Substitutions in a minibinder against a DnaD domain-containing protein

The target was a DnaD domain-containing protein from Bacillaceae.

Target sequence: MEKLEDYICRLSSKGFRLGEEAIGFIYFGKQLTSAPDWIVNIALENTLKAQKRFDGGFYISLLETLVNGKVSNRKEANQLMKEHGLQVS

Starting binder sequence: MTKIARALANLEAAPEEDLLDLIEYFEQERDKQLKNLRKQIRELEADGSKGALKLAKSYKQLDKAMIRQFKKLIQIVKDEIARQRS

Backbone model:
């Protein structure tokens, strides 16, 4: 699974340049929730899809939802988000 | 690197002044993001379609989670201030 640092770099290469404070917030939220990188990546990806920008409040709330849902893989995470109506695609 | 970014990276190394600024940063971000989310909820409810109403319901749950999470973020910083003062 992709590490958070690599995902952030890939976002930058696609034109999603995250500022220093956004990156700090992302890692702070990871530490707060003890989330693995792959869950953080899903939370960040879906925040950007839903809000069209980094929204720290949306990000941290979605991260909590995923961690509390105890998902084991991306398929389960997507199913959980669908159950909450959070996927827009 | 901004003071906020440095404090986010390492609370234990941040001076108390910067931790107080981080609390204000979280409070301002909380208020801004809640205002934005609540505006989106109003727009979805005004749309009124089945999909829009389902998303609005989910966004109301995220509103509650957002309040909870910002309280936790702020408390972590307050606890560090208390630790430094002890």
């Amino acid at each position: 699974m992709e590490k958070l640092e690599d995902y952030i770099c890939r976002l930058s290469s696609k034109g999603f340049r995250l500022g220093e404070e956004a990156i700090g917030f992302i890692y702070f939220g990871k530490q707060l929730t003890s989330a693995p990188d792959w869950i953080v990546n899903i939370a960040l990806e879906n925040t950007l899809k839903a809000q069209k920008r980094f929204d720290g409040g949306f990000y941290i709330s979605l991260l909590e939802t995923l961690v509390n849902g105890k998902v084991s893989n991306r398929k389960e995470a997507n199913q959980l988000m669908k159950e909450h109506g959070l996927q827009v695609s | 690197m901004t003071k906020i970014a440095r404090a986010l990276a390492n609370l234990e190394a941040a001076p108390e002044e910067d931790l107080l600024d981080l609390i204000e940063y979280f409070e301002q971000e909380r208020d801004k993001q809640l205002k934005n989310l609540r505006k989106q909820i109003r727009e979805l409810e005004a749309d009124g379609s089945k999909g829009a109403l389902k998303l609005a319901k989910s966004y109301k749950q995220l509103d509650k989670a957002m309040i909870r999470q910002f309280k936790k973020l702020i408390q972590i910083v307050k606890d560090e201030i208390a630790r430094q003062r002890s």

Every structure and every verdict on binding here was computed, not measured.

The first candidate, L8Y in the binder's first helix, was predicted to be strongly deleterious. Leucine had rested against target G24 and F28, whereas the tyrosine variant could not be placed reliably on the target. A glycine lets a neighboring helix approach closely, which may have left too little room for a rigid ring. The starting design remained the current lead.

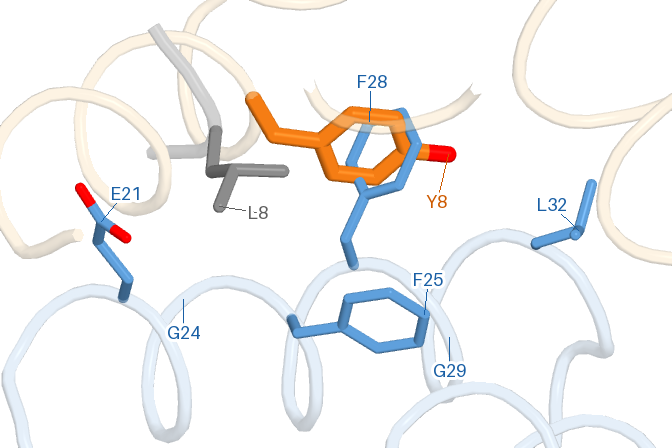
Binder L8Y laid onto the earlier pose, with the old side chain in gray, the new one in orange and target residues, including G24, F25 and F28, in blue. Dashes in these pictures mark polar contacts in a single prediction; the text counts only contacts that most of the models share.

With L73H, in the third helix, the modelled interaction became much stronger. Histidine kept leucine's contacts with target F25, F28 and L32 and also reached I60. Elsewhere, the backbone of binder L62 gained a hydrogen bond to target S61, while binder N36 lost one to target Q51. The flat imidazole ring probably fitted this partly aromatic patch better than a branched side chain did. This candidate became the current lead.

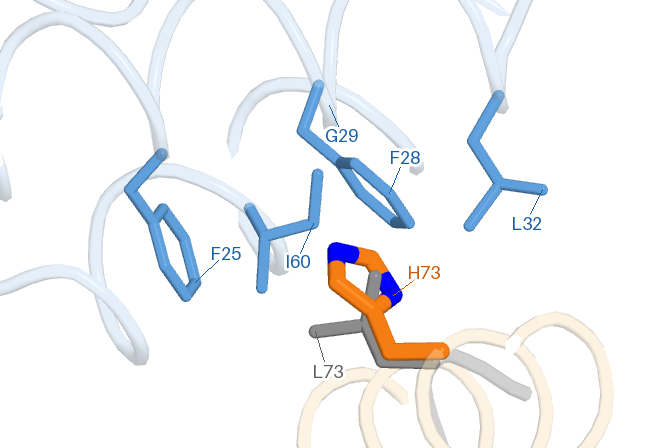
Binder L73H beside target F25, F28, L32 and I60.

The pair F26L and L62V was heavily disfavored by the calculation. In the second helix, binder F26 had lain against target F25 and F28. In the third, binder L62 had met target F58, S61 and L62. No dependable binding mode remained. Both substitutions shrank hydrophobic side chains and may have left gaps, although their effects could not be separated.

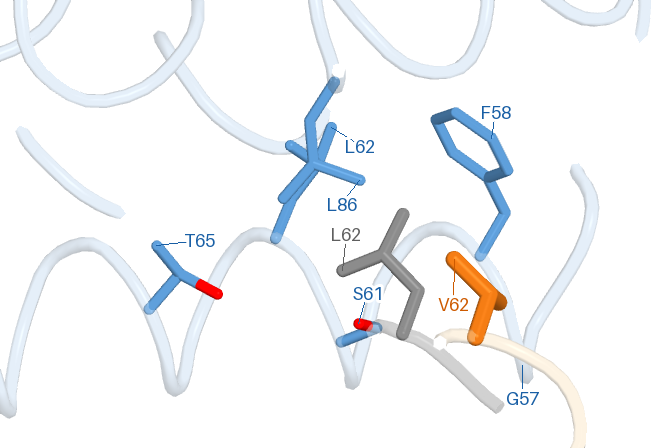
Binder L62V near target F58, S61, L62 and L86.

M1D, at the binder's N-terminus, had a large negative predicted effect. Methionine had leaned on target E20, while aspartate only grazed E21. Binder T2 lost its hydrogen bond to target E21, and binder A5 and L8 lost contact with target E21 and F25, respectively. New contacts from binder Y25 to target F25 and binder K72 to target L32 did not compensate. A negative charge near two glutamates plausibly pushed this end of the binder away.

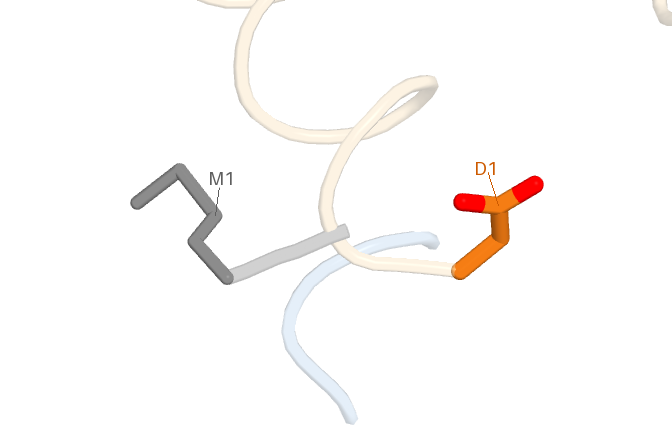
Binder M1D, with the old binder laid onto the new pose and no target residue near enough to be drawn.

L8Q made the modelled interaction much weaker. In the current lead, leucine touched target G24, F25 and F28, and with glutamine the binder's placement became uncertain. In this background, burying a polar amide against those rings may have cost more than it returned.

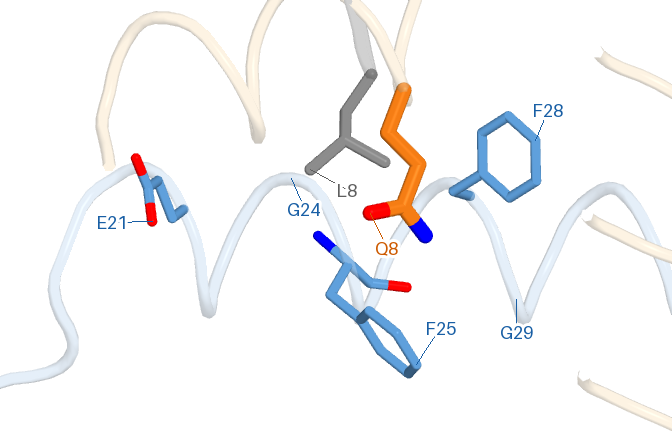
Binder L8Q laid onto the earlier pose near target E21, G24, F25 and F28.

A candidate combining L8F, L37V and L62D was predicted to be highly deleterious. Binder L8 had covered the patch around target G24, while binder L37, in the second helix, and L62 had both touched target F58. The variant gave no convincing complex. A charge against a phenylalanine, crowding at position 8 and a shorter side chain at position 37 could each have contributed.

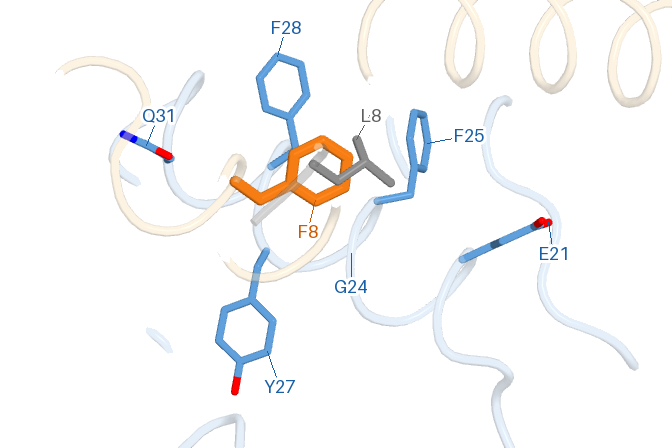
Binder L8F with target G24, F25, Y27, F28 and Q31.

The calculation strongly disfavored I76P, late in the third helix. Isoleucine had made a hydrophobic contact with target L32, and the proline variant had no well-defined position on the target. Proline cannot donate a backbone hydrogen bond, so it probably disturbed the helix that supplied much of the interface.

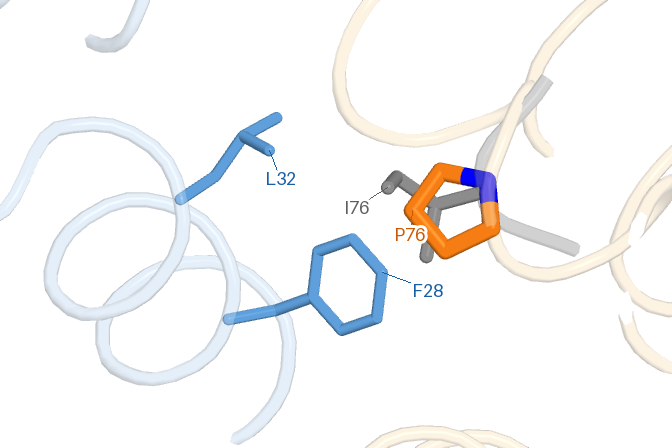
Binder I76P laid onto the earlier pose beside target F28 and L32.

Together, I4R in the first helix and L55Q in the third were predicted to be neutral. Arginine kept isoleucine's contact with target E21 and added a salt bridge to it. Binder L55 had sat against target G85 and L86, but glutamine merely brushed G85. Binder N36 regained its hydrogen bond to target Q51, while binder K54 left target G85 and the binder's backbone hydrogen bonds to target S61 disappeared. Gains and losses may have cancelled, and neither substitution was kept.

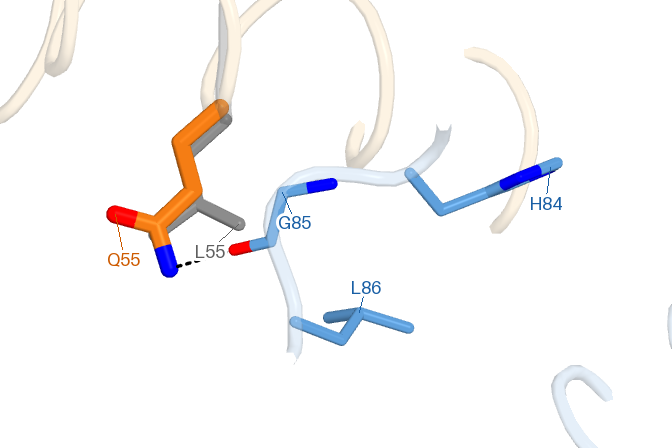
Binder L55Q next to target H84, G85 and L86.

L8M with I76V had a positive predicted effect. Methionine preserved leucine's contacts with target G24, F25 and F28 and extended to E21. Valine, like isoleucine, touched target L32, and binder S58 picked up target L86. A flexible, unbranched hydrophobic chain may have suited the tight space over G24, though neither substitution was tested alone. Both joined H73 in the current lead.

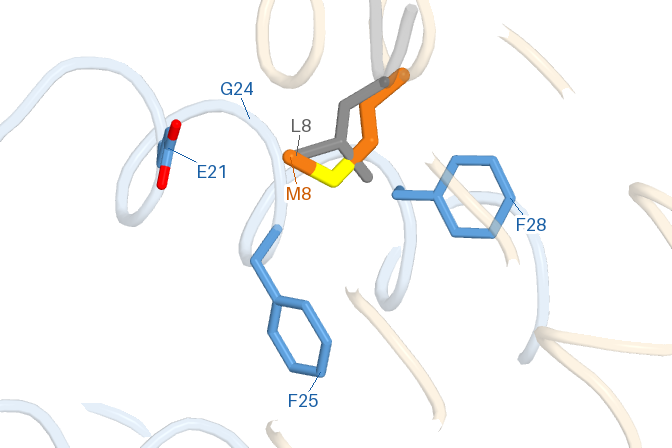
Binder L8M facing target E21, G24, F25 and F28.

After Y25N and N36Q, both in the second helix, the modelled interaction was far weaker. Binder Y25 had only skimmed target E21, and binder N36 had been in marginal contact with target Q51, R53 and D55. The variant nevertheless had no reliable pose, a result those faint contacts did not explain.

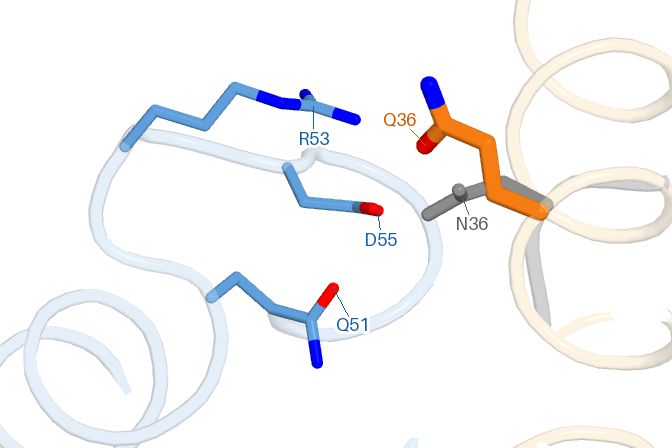
Binder N36Q laid onto the earlier pose near target Q51, R53 and D55.

V77E, in the third helix, was predicted to be severely deleterious. Valine had scarcely reached target F28, yet with glutamate no trustworthy complex emerged. So small a contact seemed an unlikely cause. A charge beside the hydrophobic patch, or between the binder's own helices, was a more plausible one.

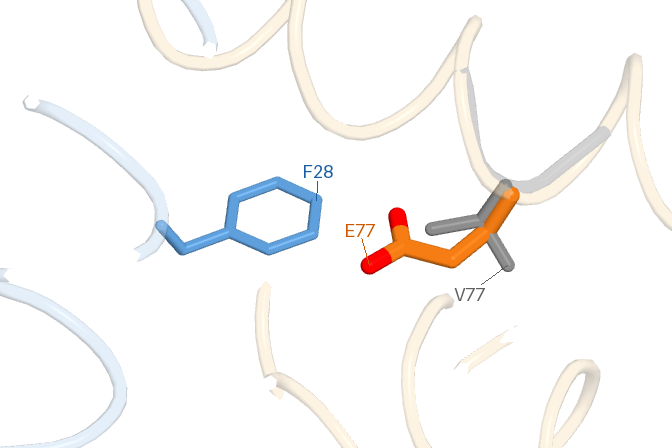
Binder V77E laid onto the earlier pose beside target F28.

The combination of I4V, A5S and M8Y was strongly disfavored by the calculation. Binder I4 had touched target E21, binder A5 had touched E20 and E21, and binder M8 had stretched from target E21 to F28. The variant could not be positioned with confidence. Tyrosine was a likely cause, given the result for L8Y, but the other substitutions may have added to the loss.

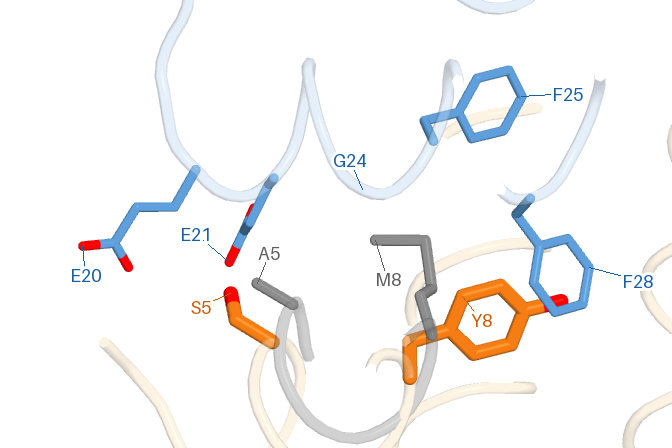
Binder M8Y and A5S laid onto the earlier pose along target E20, E21, G24, F25 and F28.

M8Q, S58F and H73N together left the modelled interaction about unchanged. Binder Q8 still touched target G24 and F28 and made hydrogen bonds to the backbone of E21 and F25. At binder position 58, in the third helix, phenylalanine gave up serine's hydrogen bond to the target H84 backbone, kept contact with H84 and L86, and added T65. Binder N73 retained only target F28 of histidine's partners. Glutamine at position 8 was therefore tolerated here, unlike in L8Q, perhaps because its amide found partners or because another substitution offset its cost. The current lead was retained.

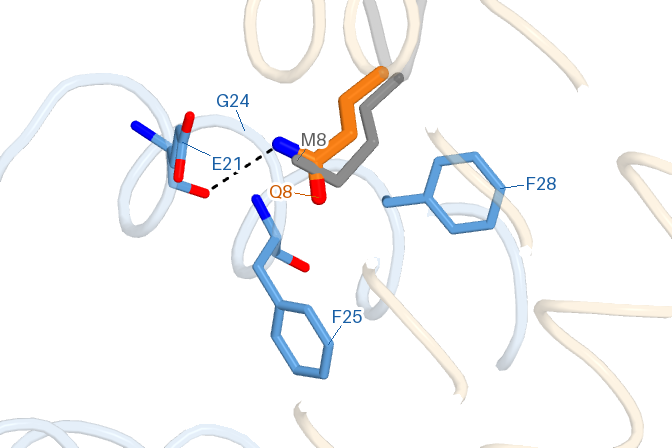
Binder M8Q with target E21, G24, F25 and F28.

The predicted effect of K72R, in the third helix, was neutral. Lysine had hardly reached target L32, whereas arginine lay against it and formed a hydrogen bond to its backbone. At the rim of an interface, such a bond may do little more than replace one to water. The substitution was not carried forward.

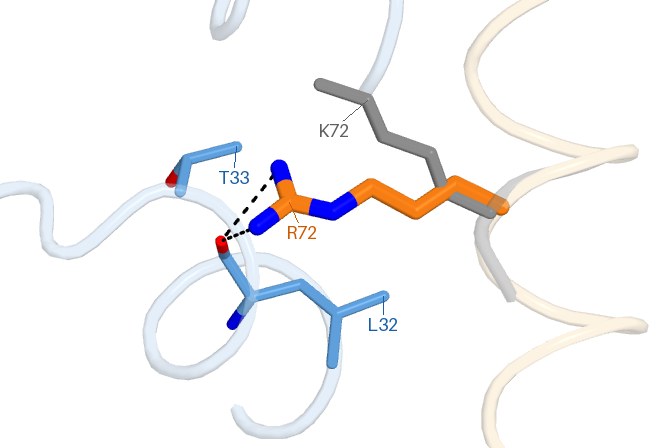
Binder K72R near target L32 and T33.

Y59S with H73F, both in the third helix, weakened the modelled interaction greatly. Binder Y59 had covered target F58 and L86, and binder H73 had sat among target F25, F28, L32 and I60. No clear binding mode survived. Serine removed a large packing surface, and phenylalanine may have been too bulky for histidine's site, but the blame could not be assigned to either.

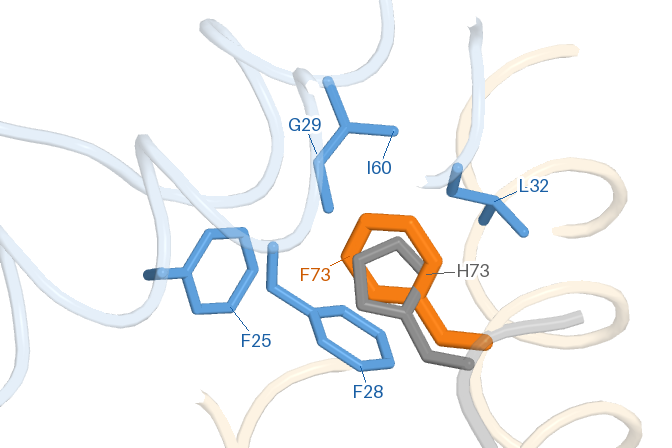
Binder H73F beside target F25, F28, L32 and I60.

A candidate carrying L11S, Q33S and S58F was predicted to be beneficial. In the loop after the first helix, binder L11 had touched target F28, while serine made no lasting contact. In the second helix, binder Q33 had rested on target D55 and G57. Serine there stayed against G57 and formed hydrogen bonds to D55 and the G57 backbone. Binder F58 again traded the hydrogen bond to target H84 for contact with T65.

Elsewhere, binder Y25 and M66 gained contacts with target E21 and F58, respectively, while binder Y59 lost target L86 and the backbone hydrogen bonds to target S61 were lost. The short hydroxyl side chain at position 33 and the broader packing at position 58 may have outweighed these losses, but no substitution was isolated. All three entered the current lead.

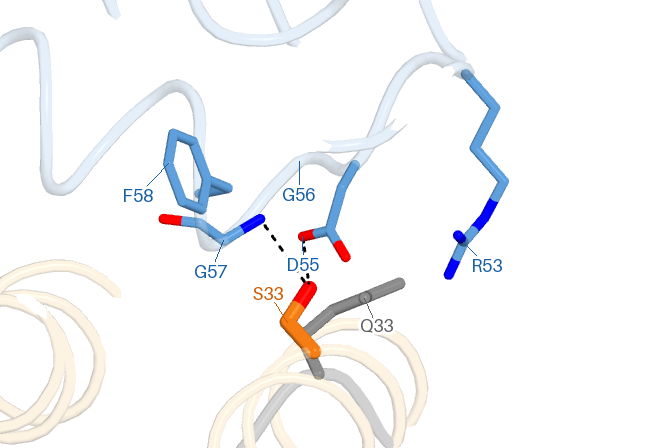
Binder Q33S near target R53, D55, G56, G57 and F58.

That candidate was the best of the series and was predicted to bind far better than the starting design. It carried L8M, L11S, Q33S, S58F, L73H and I76V.

Final binder sequence: MTKIARAMANSEAAPEEDLLDLIEYFEQERDKSLKNLRKQIRELEADGSKGALKLAKFYKQLDKAMIRQFKKHIQVVKDEIARQRS

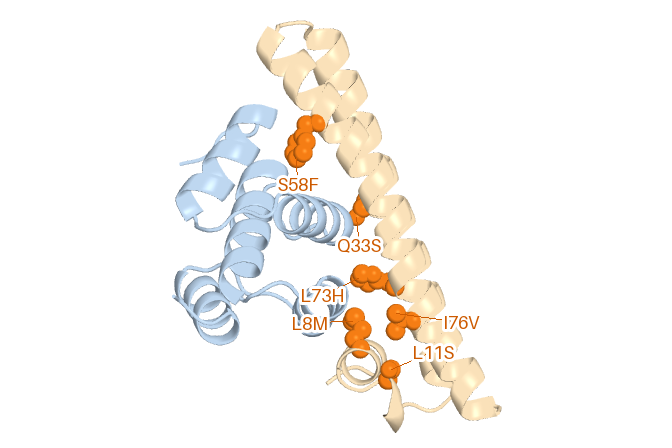
The whole final complex, with the target in pale blue, the binder in pale orange and side chains that differ from the start as orange spheres.

Overall, the predictions favored a binder that covered two hydrophobic areas of the target with closely fitting side chains. The first, formed by target F25, F28, L32 and I60 beside G24, was met by binder M8, F26, F70, H73 and V76. Histidine at position 73 was the only substitution predicted to help when tested alone. Position 8 did best with methionine or leucine, and glutamine was tolerated there in just one combination. The second area, around target F58 and L86, was met by binder L37, L55, F58, Y59, L62 and M66, all large aliphatic or aromatic residues.

Around these patches, the favored design placed hydrogen-bonding side chains: binder T2 at target E21, binder S33, N36 and Q40 around target Q51 and D55, and binder Q69 at target E64, which also formed a salt bridge with binder R68. Candidates that added arginine contacts at the rim brought no net predicted gain. The calculation disfavored aromatic rings at binder position 8, acidic residues at positions 1 and 77, and proline within the third helix. On the less direct evidence of combined substitutions, it also disfavored shrinking binder F26, L37, Y59 or L62, placing a charge at position 62, enlarging H73 to phenylalanine, and pairing Y25N with N36Q.